The target is a Txe/YoeB family addiction module toxin from Levilactobacillus.

Target sequence: MNSLFTTNAWSDYLALQRADLGLLLRVNDLLTAIMENPTKGPGQPEALHGVFGGCWTRRIDARHRLIYRVEGQTVIVLSCRDHAA

Starting minibinder: MSEEEERERERRAFFIEDLLEALERRKESEDEEALAKMVYRVIKSRMKAFGLELSDDVLEELDSARGNPDALIAFLRKNARYFKVEIEDEEQ

The predicted pose of the binder on its target:
């Protein structure tokens, strides 16, 4: 299973790296867990609906969420920064 | 360095440039060793999260650099090519 970052998601990832290495470690742990099981595991995975149908979210911390979807064998990361629902 | 090499470096180097900058600014940290250990953990976790397969020699070099900012800087610069991330534009 491979990972692919959108331009927005990569910008978010680097912003976390710059701001808080602890949050970056959390994101890395969540990505590892998603590759093991896309819909179960840490971060309280939750399916999104509506315009985000087919996407999932996991909690990074109180303020930050990881938004992703799985297409075939690829995890597509859409966001990993503060996105109020 | 040609412009083409700079563009390739930018695509690969954004992945590690902030870590290098943090290590190079270690004089501003209250605890240089703690910063280096945190950067080491980020490198290790990124290898797992991105499925990077590195030789035992490279892994030993990384582990021996734990807690040492200068050694981590050397490691990242020497091994930068292994930390490439595939990024797609949403316009595609």
């Amino acid at each position: 299973m491979n990972s692919l970052f959108t331009t927005n998601a990569w910008s978010d990832y680097l912003a976390l790296q710059r701001a808080d290495l602890g949050l970056l470690l959390r994101v890395n742990d969540l990505l590892t867990a998603i590759m093991e099981n896309p819909t179960k595991g840490p971060g309280q995975p939750e399916a999104l609906h509506g315009v985000f149908g087919g996407c999932w979210t996991r909690r990074i911390d109180a303020r930050h969420r990881l938004i992703y979807r799985v297409e075939g064998q690829t995890v597509i990361v859409l966001s990993c920064r503060d996105h109020a629902a | 360095m040609s412009e083409e090499e700079e563009r390739e470096r930018e695509r690969r180097a954004f992945f590690i440039e902030d870590l290098l900058e943090a290590l190079e600014r270690r004089k501003e940290s209250e605890d240089e060793e703690a910063l280096a250990k945190m950067v080491y953990r980020v490198i290790k976790s990124r290898m797992k999260a991105f499925g990077l397969e590195l030789s035992d020699d490279v892994l030993e070099e990384l582990d021996s650099a734990r807690g040492n900012p200068d050694a981590l800087i050397a490691f990242l610069r020497k091994n930068a090519r292994y930390f490439k991330v595939e990024i797609e534009d949403e316009e595609q």

All structures and binding outcomes here are computed predictions, not experimental measurements.

## Candidate 1: position 46

Changing binder Arg46 to Glu, in helix 3, probably leaves binding far weaker. Arg46 hydrogen-bonds to target Tyr13 and Gln17, whereas the Glu version cannot be placed reliably on the target. A carboxylate reverses the charge and cannot donate hydrogen bonds, either of which might hurt. Arg46 stays for now.

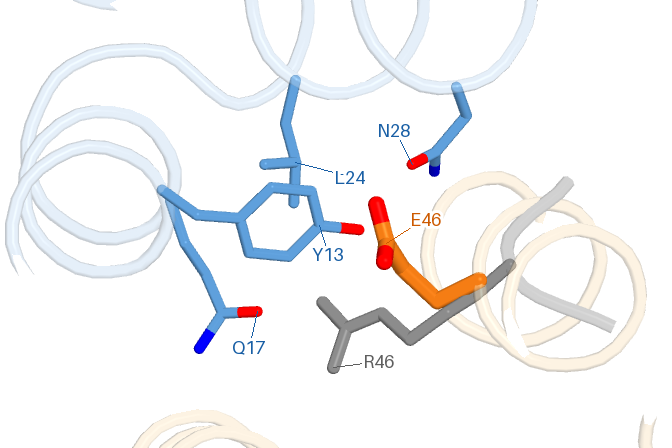
Arg46 to Glu, overlaid on the earlier pose near target Tyr13 and Gln17, with the old side chain gray, the new one orange and target residues blue. The close-ups each come from a single predicted structure, whose polar contacts are dashed; only those that persist from model to model count as bonds in the text.

## Candidate 2: position 46 again

In the computational screen, Arg46 to Gln is predicted to strengthen binding greatly. Gln hydrogen-bonds to the same target residues, Tyr13 and Gln17, so the contacts alone don't explain the gain. Plausibly, a shorter, neutral amide serves both partners without confining a charge at the interface. This becomes the working design.

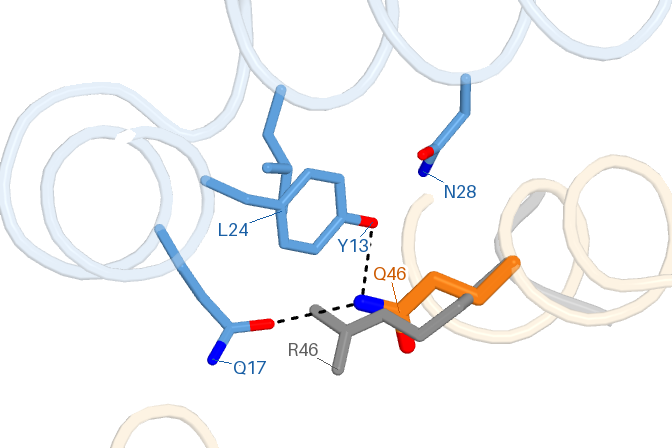
Arg46 to Gln beside target Tyr13, Gln17, Leu24 and Asn28.

## Candidate 3: positions 49 and 90

Here's the takeaway for Ala49 to Glu with Glu90 to Ile: predicted binding deteriorates sharply. Ala49, in helix 3, nestles against target Asn28 and Leu31, with backbone hydrogen bonds to target Ser3 and Thr32. Loop residue Glu90 only grazes target Thr6. The variant has no dependable bound structure. Crowding a charge into alanine's space seems the likelier cause, though it isn't tested alone. Neither substitution is kept.

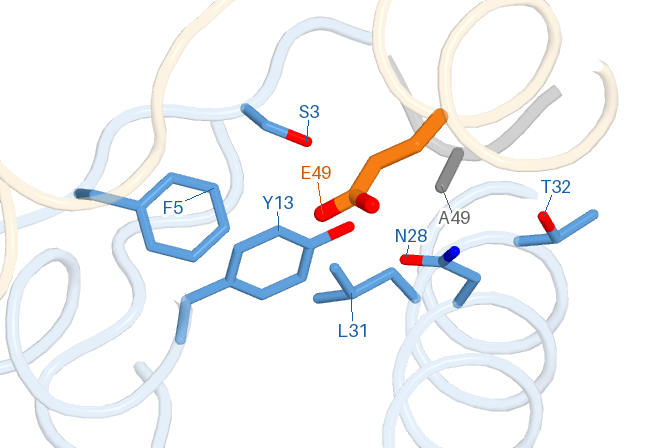
Ala49 to Glu, overlaid on the earlier pose near target Ser3, Asn28, Leu31 and Thr32.

## Candidate 4: positions 13 and 86

With Ala13 to Val and Glu86 to Leu, the modelled complex strengthens. In strand 1, Val13 brushes target Trp10, where Ala made no consistent contact. In strand 2, Leu86 keeps the backbone hydrogen bond to target Phe5 and adds packing against target Leu4, a natural partner for a nonpolar side chain.

Some contacts made by binder Phe14, Phe15 and Asp18 disappear. The net gain can't be assigned to one substitution, and both enter the working design.

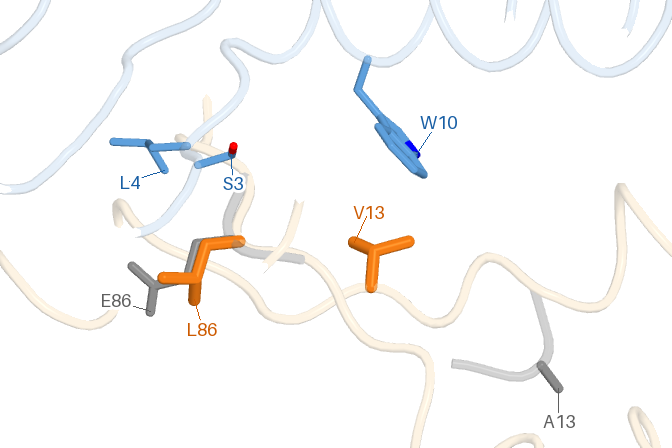
Glu86 to Leu and Ala13 to Val, with target Ser3, Leu4 and Trp10.

## Candidate 5: positions 26 and 86

Where Arg26 becomes Lys and Leu86 becomes Met, predicted affinity is roughly preserved. Position 26, in helix 2, loses a faint contact with target Ala19. Met86 holds the backbone bond to target Phe5 but no longer packs against target Leu4. Gains elsewhere, including binder Val13 settling against target Trp10, may compensate. The working design is unchanged.

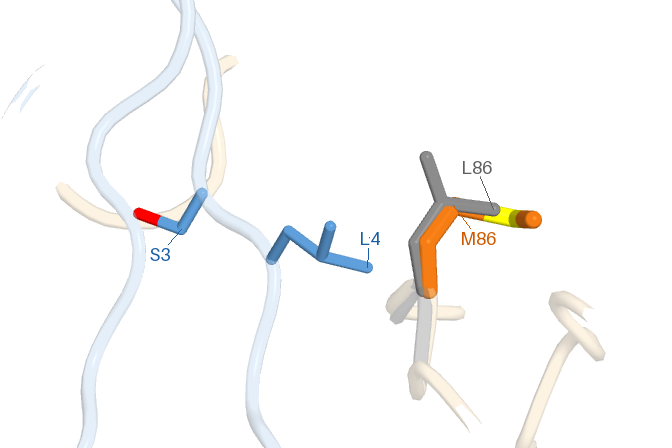
Leu86 to Met beside target Ser3 and Leu4.

## Candidate 6: back to position 46

A note on Gln46 to Val: predicted binding goes down. Val has no polar side-chain atoms, so the hydrogen bonds to target Tyr13 and Gln17 vanish, leaving glancing contact with target Tyr13 and Asn28. Binder Val42 also loses target Leu24. Together with the Arg and Glu results, this suggests the site prefers a side chain that is polar but uncharged. Gln46 stays.

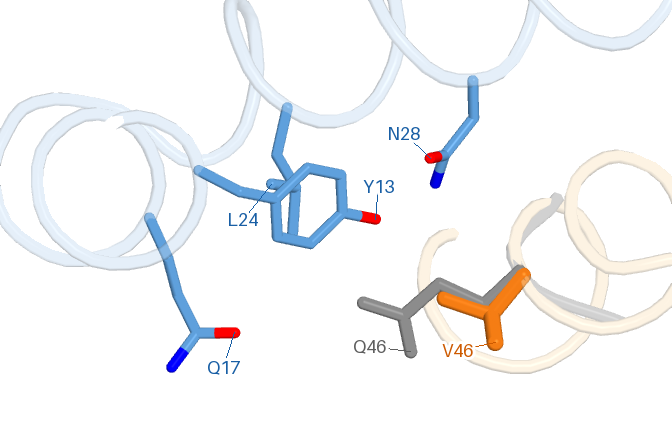
Gln46 to Val beside target Tyr13, Gln17, Leu24 and Asn28.

## Candidate 7: positions 50 and 88

Phe50 to Val with Glu88 to Met probably leaves the binder holding the target less tightly. Phe50, in helix 3, sits against the target's aromatic cluster of Phe5, Trp10 and Tyr13. The smaller Val loses all three, merely skimming target Asn2, Ser3 and Met35. In strand 2, Met88 retains Glu's packing against target Leu4 and backbone bonds to target Phe5 and Thr7. That points to the missing ring, without isolating it. Both are dropped.

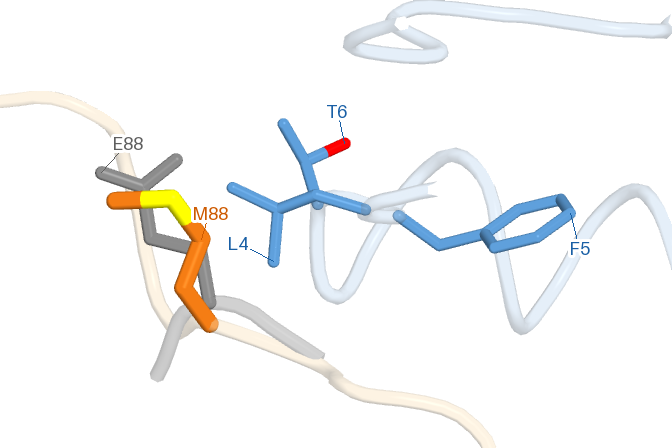
Glu88 to Met beside target Leu4, Phe5 and Thr6.

## Candidate 8: positions 41 and 42

The screen predicts that Arg41 to Tyr with Val42 to Tyr weakens binding greatly. These helix 3 residues face a row of target leucines. Arg41 leans on target Leu25, which Tyr41 fails to hold. Val42 meets target Leu21, Leu24 and Leu25, while Tyr42 misses Leu21. Bulky, rigid rings may fit this surface poorly, although their separate effects are unknown. The working design keeps Arg and Val.

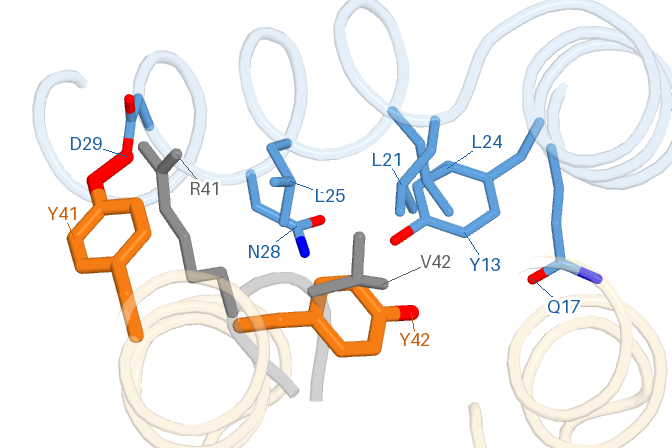
Val42 to Tyr and Arg41 to Tyr, with target Leu21, Leu24 and Leu25.

## Candidate 9: positions 50 and 88 again

The takeaway for Phe50 to Lys with Glu88 to Lys is that computed binding deteriorates severely. No reliable complex emerges, so the new contacts can't be read. Lys50 would replace a ring with a charge beside target Phe5, Trp10 and Tyr13, which is probably costly. Lys88 also reverses a charge next to the target's strand and could share the blame. Neither carries forward.

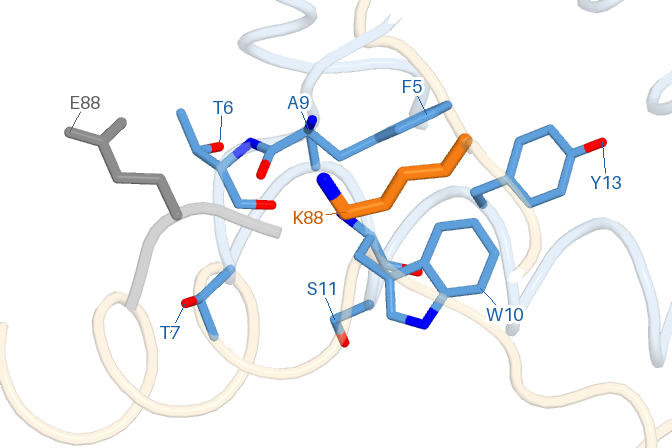
Glu88 to Lys, overlaid on the earlier pose near target Phe5, Thr6 and Thr7.

## Candidate 10: positions 18 and 45

Owing to Asp18 to Leu and Ser45 to Glu together, the predicted complex weakens dramatically. Asp18, in helix 2, rests against target Leu14, and Ser45, in helix 3, both touches and hydrogen-bonds to target Asn28. The variant's placement is uncertain. Glu may be too long for serine's close fit, but Leu18 could matter too. Both are discarded.

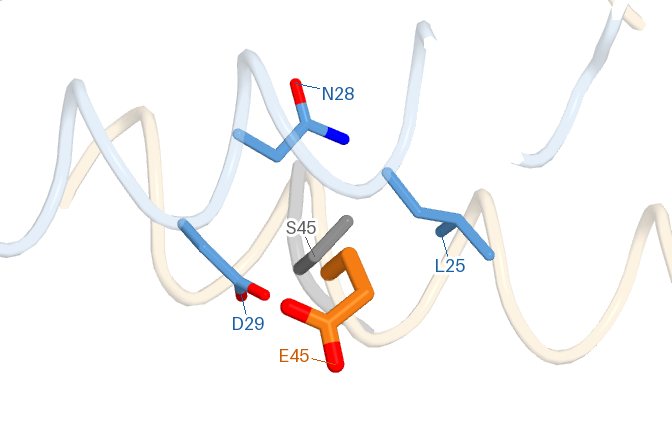
Ser45 to Glu beside target Leu25, Asn28 and Asp29.

## Candidate 11: positions 38 and 85

When Met38 changes to Asn and Val85 to Ile, computed affinity slips. Met38, in helix 3, spans target Leu21 and Leu25, but the shorter, polar Asn reaches only Leu21. Binder Val42 also loses target Leu21. In strand 2, Ile85 keeps valine's contacts with target Phe5 and Trp10 and adds target Ser3. Poorer coverage of the leucines is the more plausible explanation. The working design stands.

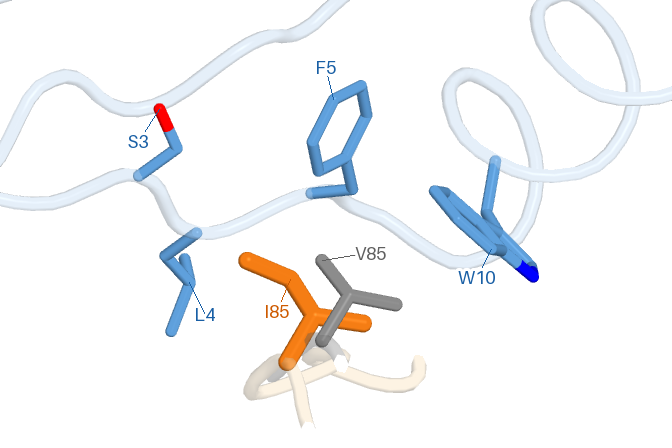
Val85 to Ile beside target Ser3, Leu4, Phe5 and Trp10.

## Candidate 12: positions 87 and 88

For Ile87 to Trp with Glu88 to Asn, predicted binding goes down. Ile87, in strand 2, lies against target Trp10, while the much larger Trp87 contacts target Thr7 instead. Asn88 keeps target Leu4 and the backbone bond to target Phe5 but loses its bonds to Thr7. Binder Met38 also loses target Leu25. Either substitution might disturb how the strand sits, and neither is kept.

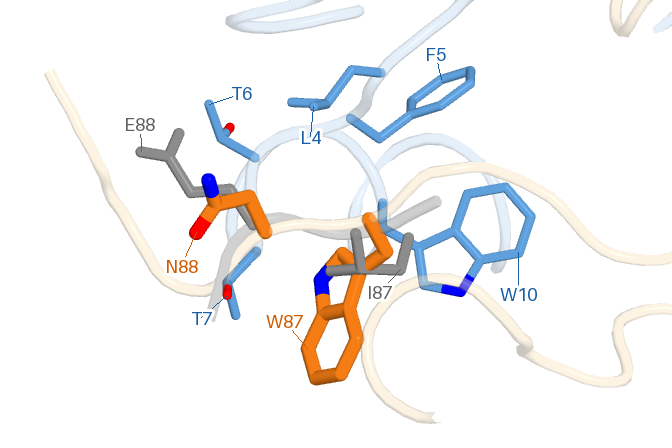
Glu88 to Asn and Ile87 to Trp, with target Leu4, Phe5, Thr7 and Trp10.

## Candidate 13: positions 21 and 22

Glu21 to Asp with Ala22 to Val, both in helix 2, probably leaves the binder gripping more tightly. Glu21 has no stable target contact, and Asp21 just reaches the oppositely charged target Arg18. Ala22 only skims target Gln17, whereas Val22 packs against both Gln17 and target Leu21. Its extra methyl groups may fill a gap, though the credit belongs to the pair. Both join the working design.

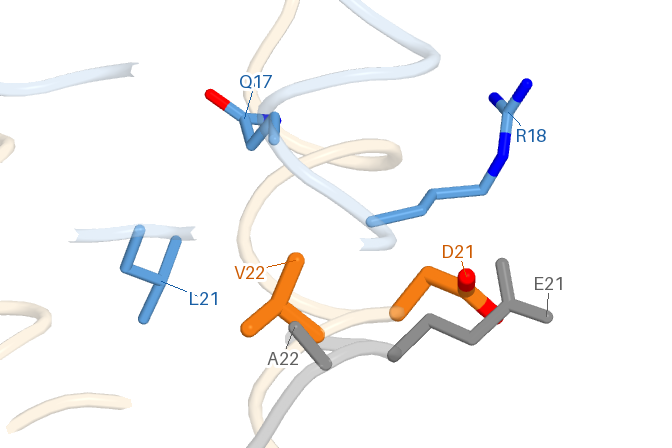
Ala22 to Val and Glu21 to Asp, with target Gln17, Arg18 and Leu21.

## Candidate 14: positions 81 and 91

In the screen, Arg81 to Pro with Glu91 to Ser is predicted to weaken binding. Neither position consistently touches the target before or after, so contacts don't explain this. Position 81 lies in helix 5 and position 91 in the terminal loop. Proline lacks the backbone NH that helices use, so it might unsettle the binder's fold. Both are dropped.

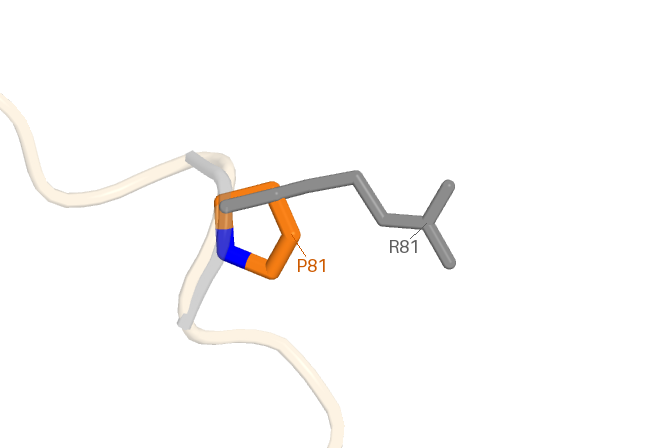
Arg81 to Pro, with no target residue close enough to be drawn.

## Candidate 15: positions 87 and 88 again

Here's the takeaway for Ile87 to Val with Glu88 to Arg: predicted binding holds about steady. Val87 preserves the contact with target Trp10 and adds target Thr7. Arg88, like Glu, meets target Leu4 and makes backbone bonds to target Phe5 and Thr7. Tolerating this charge reversal suggests that position 88 works mainly through its backbone, and casts more suspicion on Lys50 in candidate 9. The working design stays as it is.

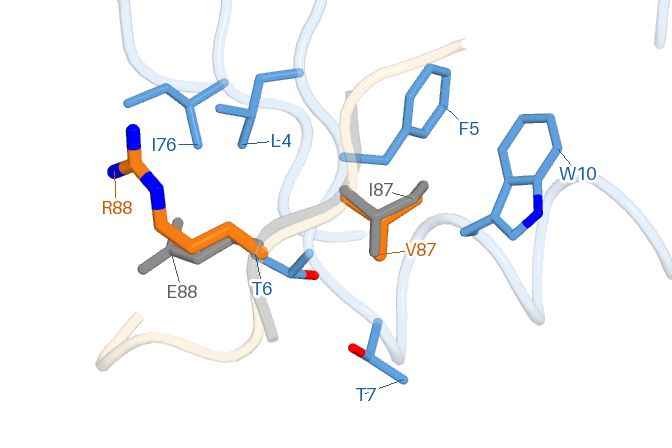
Glu88 to Arg and Ile87 to Val, with target Leu4, Phe5, Thr7 and Trp10.

## Candidate 16: positions 39 and 86

With Val39 to Ile and Leu86 to Phe, the modelled complex weakens. Position 39, in helix 3, loses its light contact with target Leu21. Phe86 keeps leucine's contacts with target Leu4 and Phe5. Elsewhere, binder Val42 loses target Leu21 and Leu24, and binder Glu10 loses target Leu4, though binder Val22 gains target Arg18. The extra bulk may shift neighboring packing. Neither substitution is adopted.

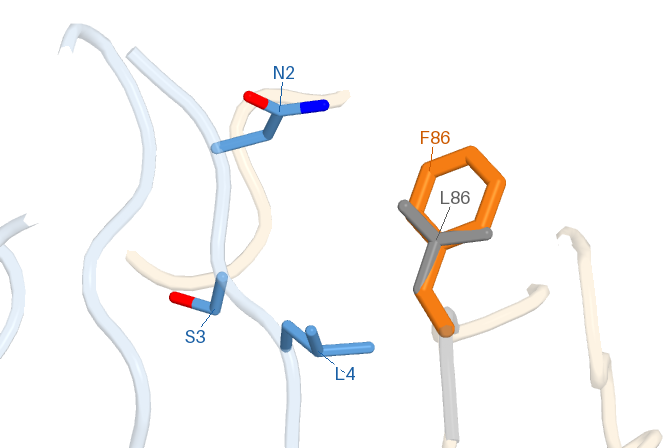
Leu86 to Phe beside target Asn2, Ser3 and Leu4.

## What this target wants

The best design is candidate 13, carrying Ala13 to Val, Glu21 to Asp, Ala22 to Val, Arg46 to Gln and Glu86 to Leu. Its interface is confidently modelled, and it is predicted to bind far better than the starting design.

Final sequence: MSEEEERERERRVFFIEDLLDVLERRKESEDEEALAKMVYRVIKSQMKAFGLELSDDVLEELDSARGNPDALIAFLRKNARYFKVLIEDEEQ

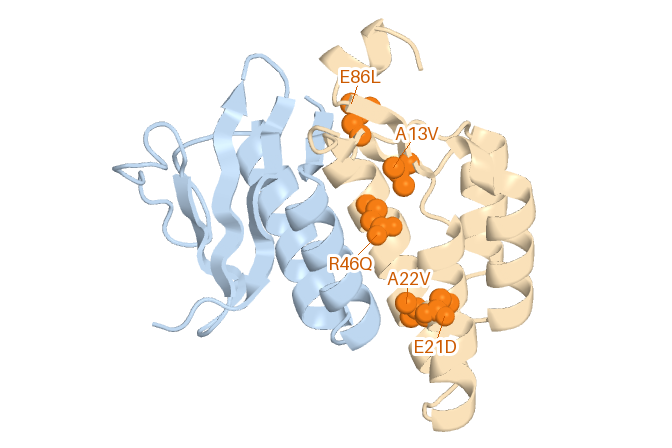
The final complex, with the target pale blue, the binder pale orange and side chains that differ from the start as orange spheres.

The clearest predicted preference is for neutral, hydrogen-bonding Gln46 facing target Tyr13 and Gln17. The other lessons come from paired substitutions and are less certain.

The predictions favor aromatic Phe50 against target Phe5, Trp10 and Tyr13, and small Ser45 and Ala49 beside target Asn28. Target Leu21, Leu24 and Leu25 appear best covered by aliphatic Val22, Met38 and Val42, helped by the long chain of Arg41. Binder strand 2 should keep its backbone bonds to target Phe5 and Thr7, with Val85 and Ile or Val at 87 against target Trp10, and Leu or Met at 86. The side chain at 88 seems more negotiable.

The predictions argue against Glu or Val at 46 and, more tentatively, Glu at 45 or 49, a small or charged residue at 50, a short polar one at 38, bulky rings at 41, 42, 86 or 87, and proline in helix 5.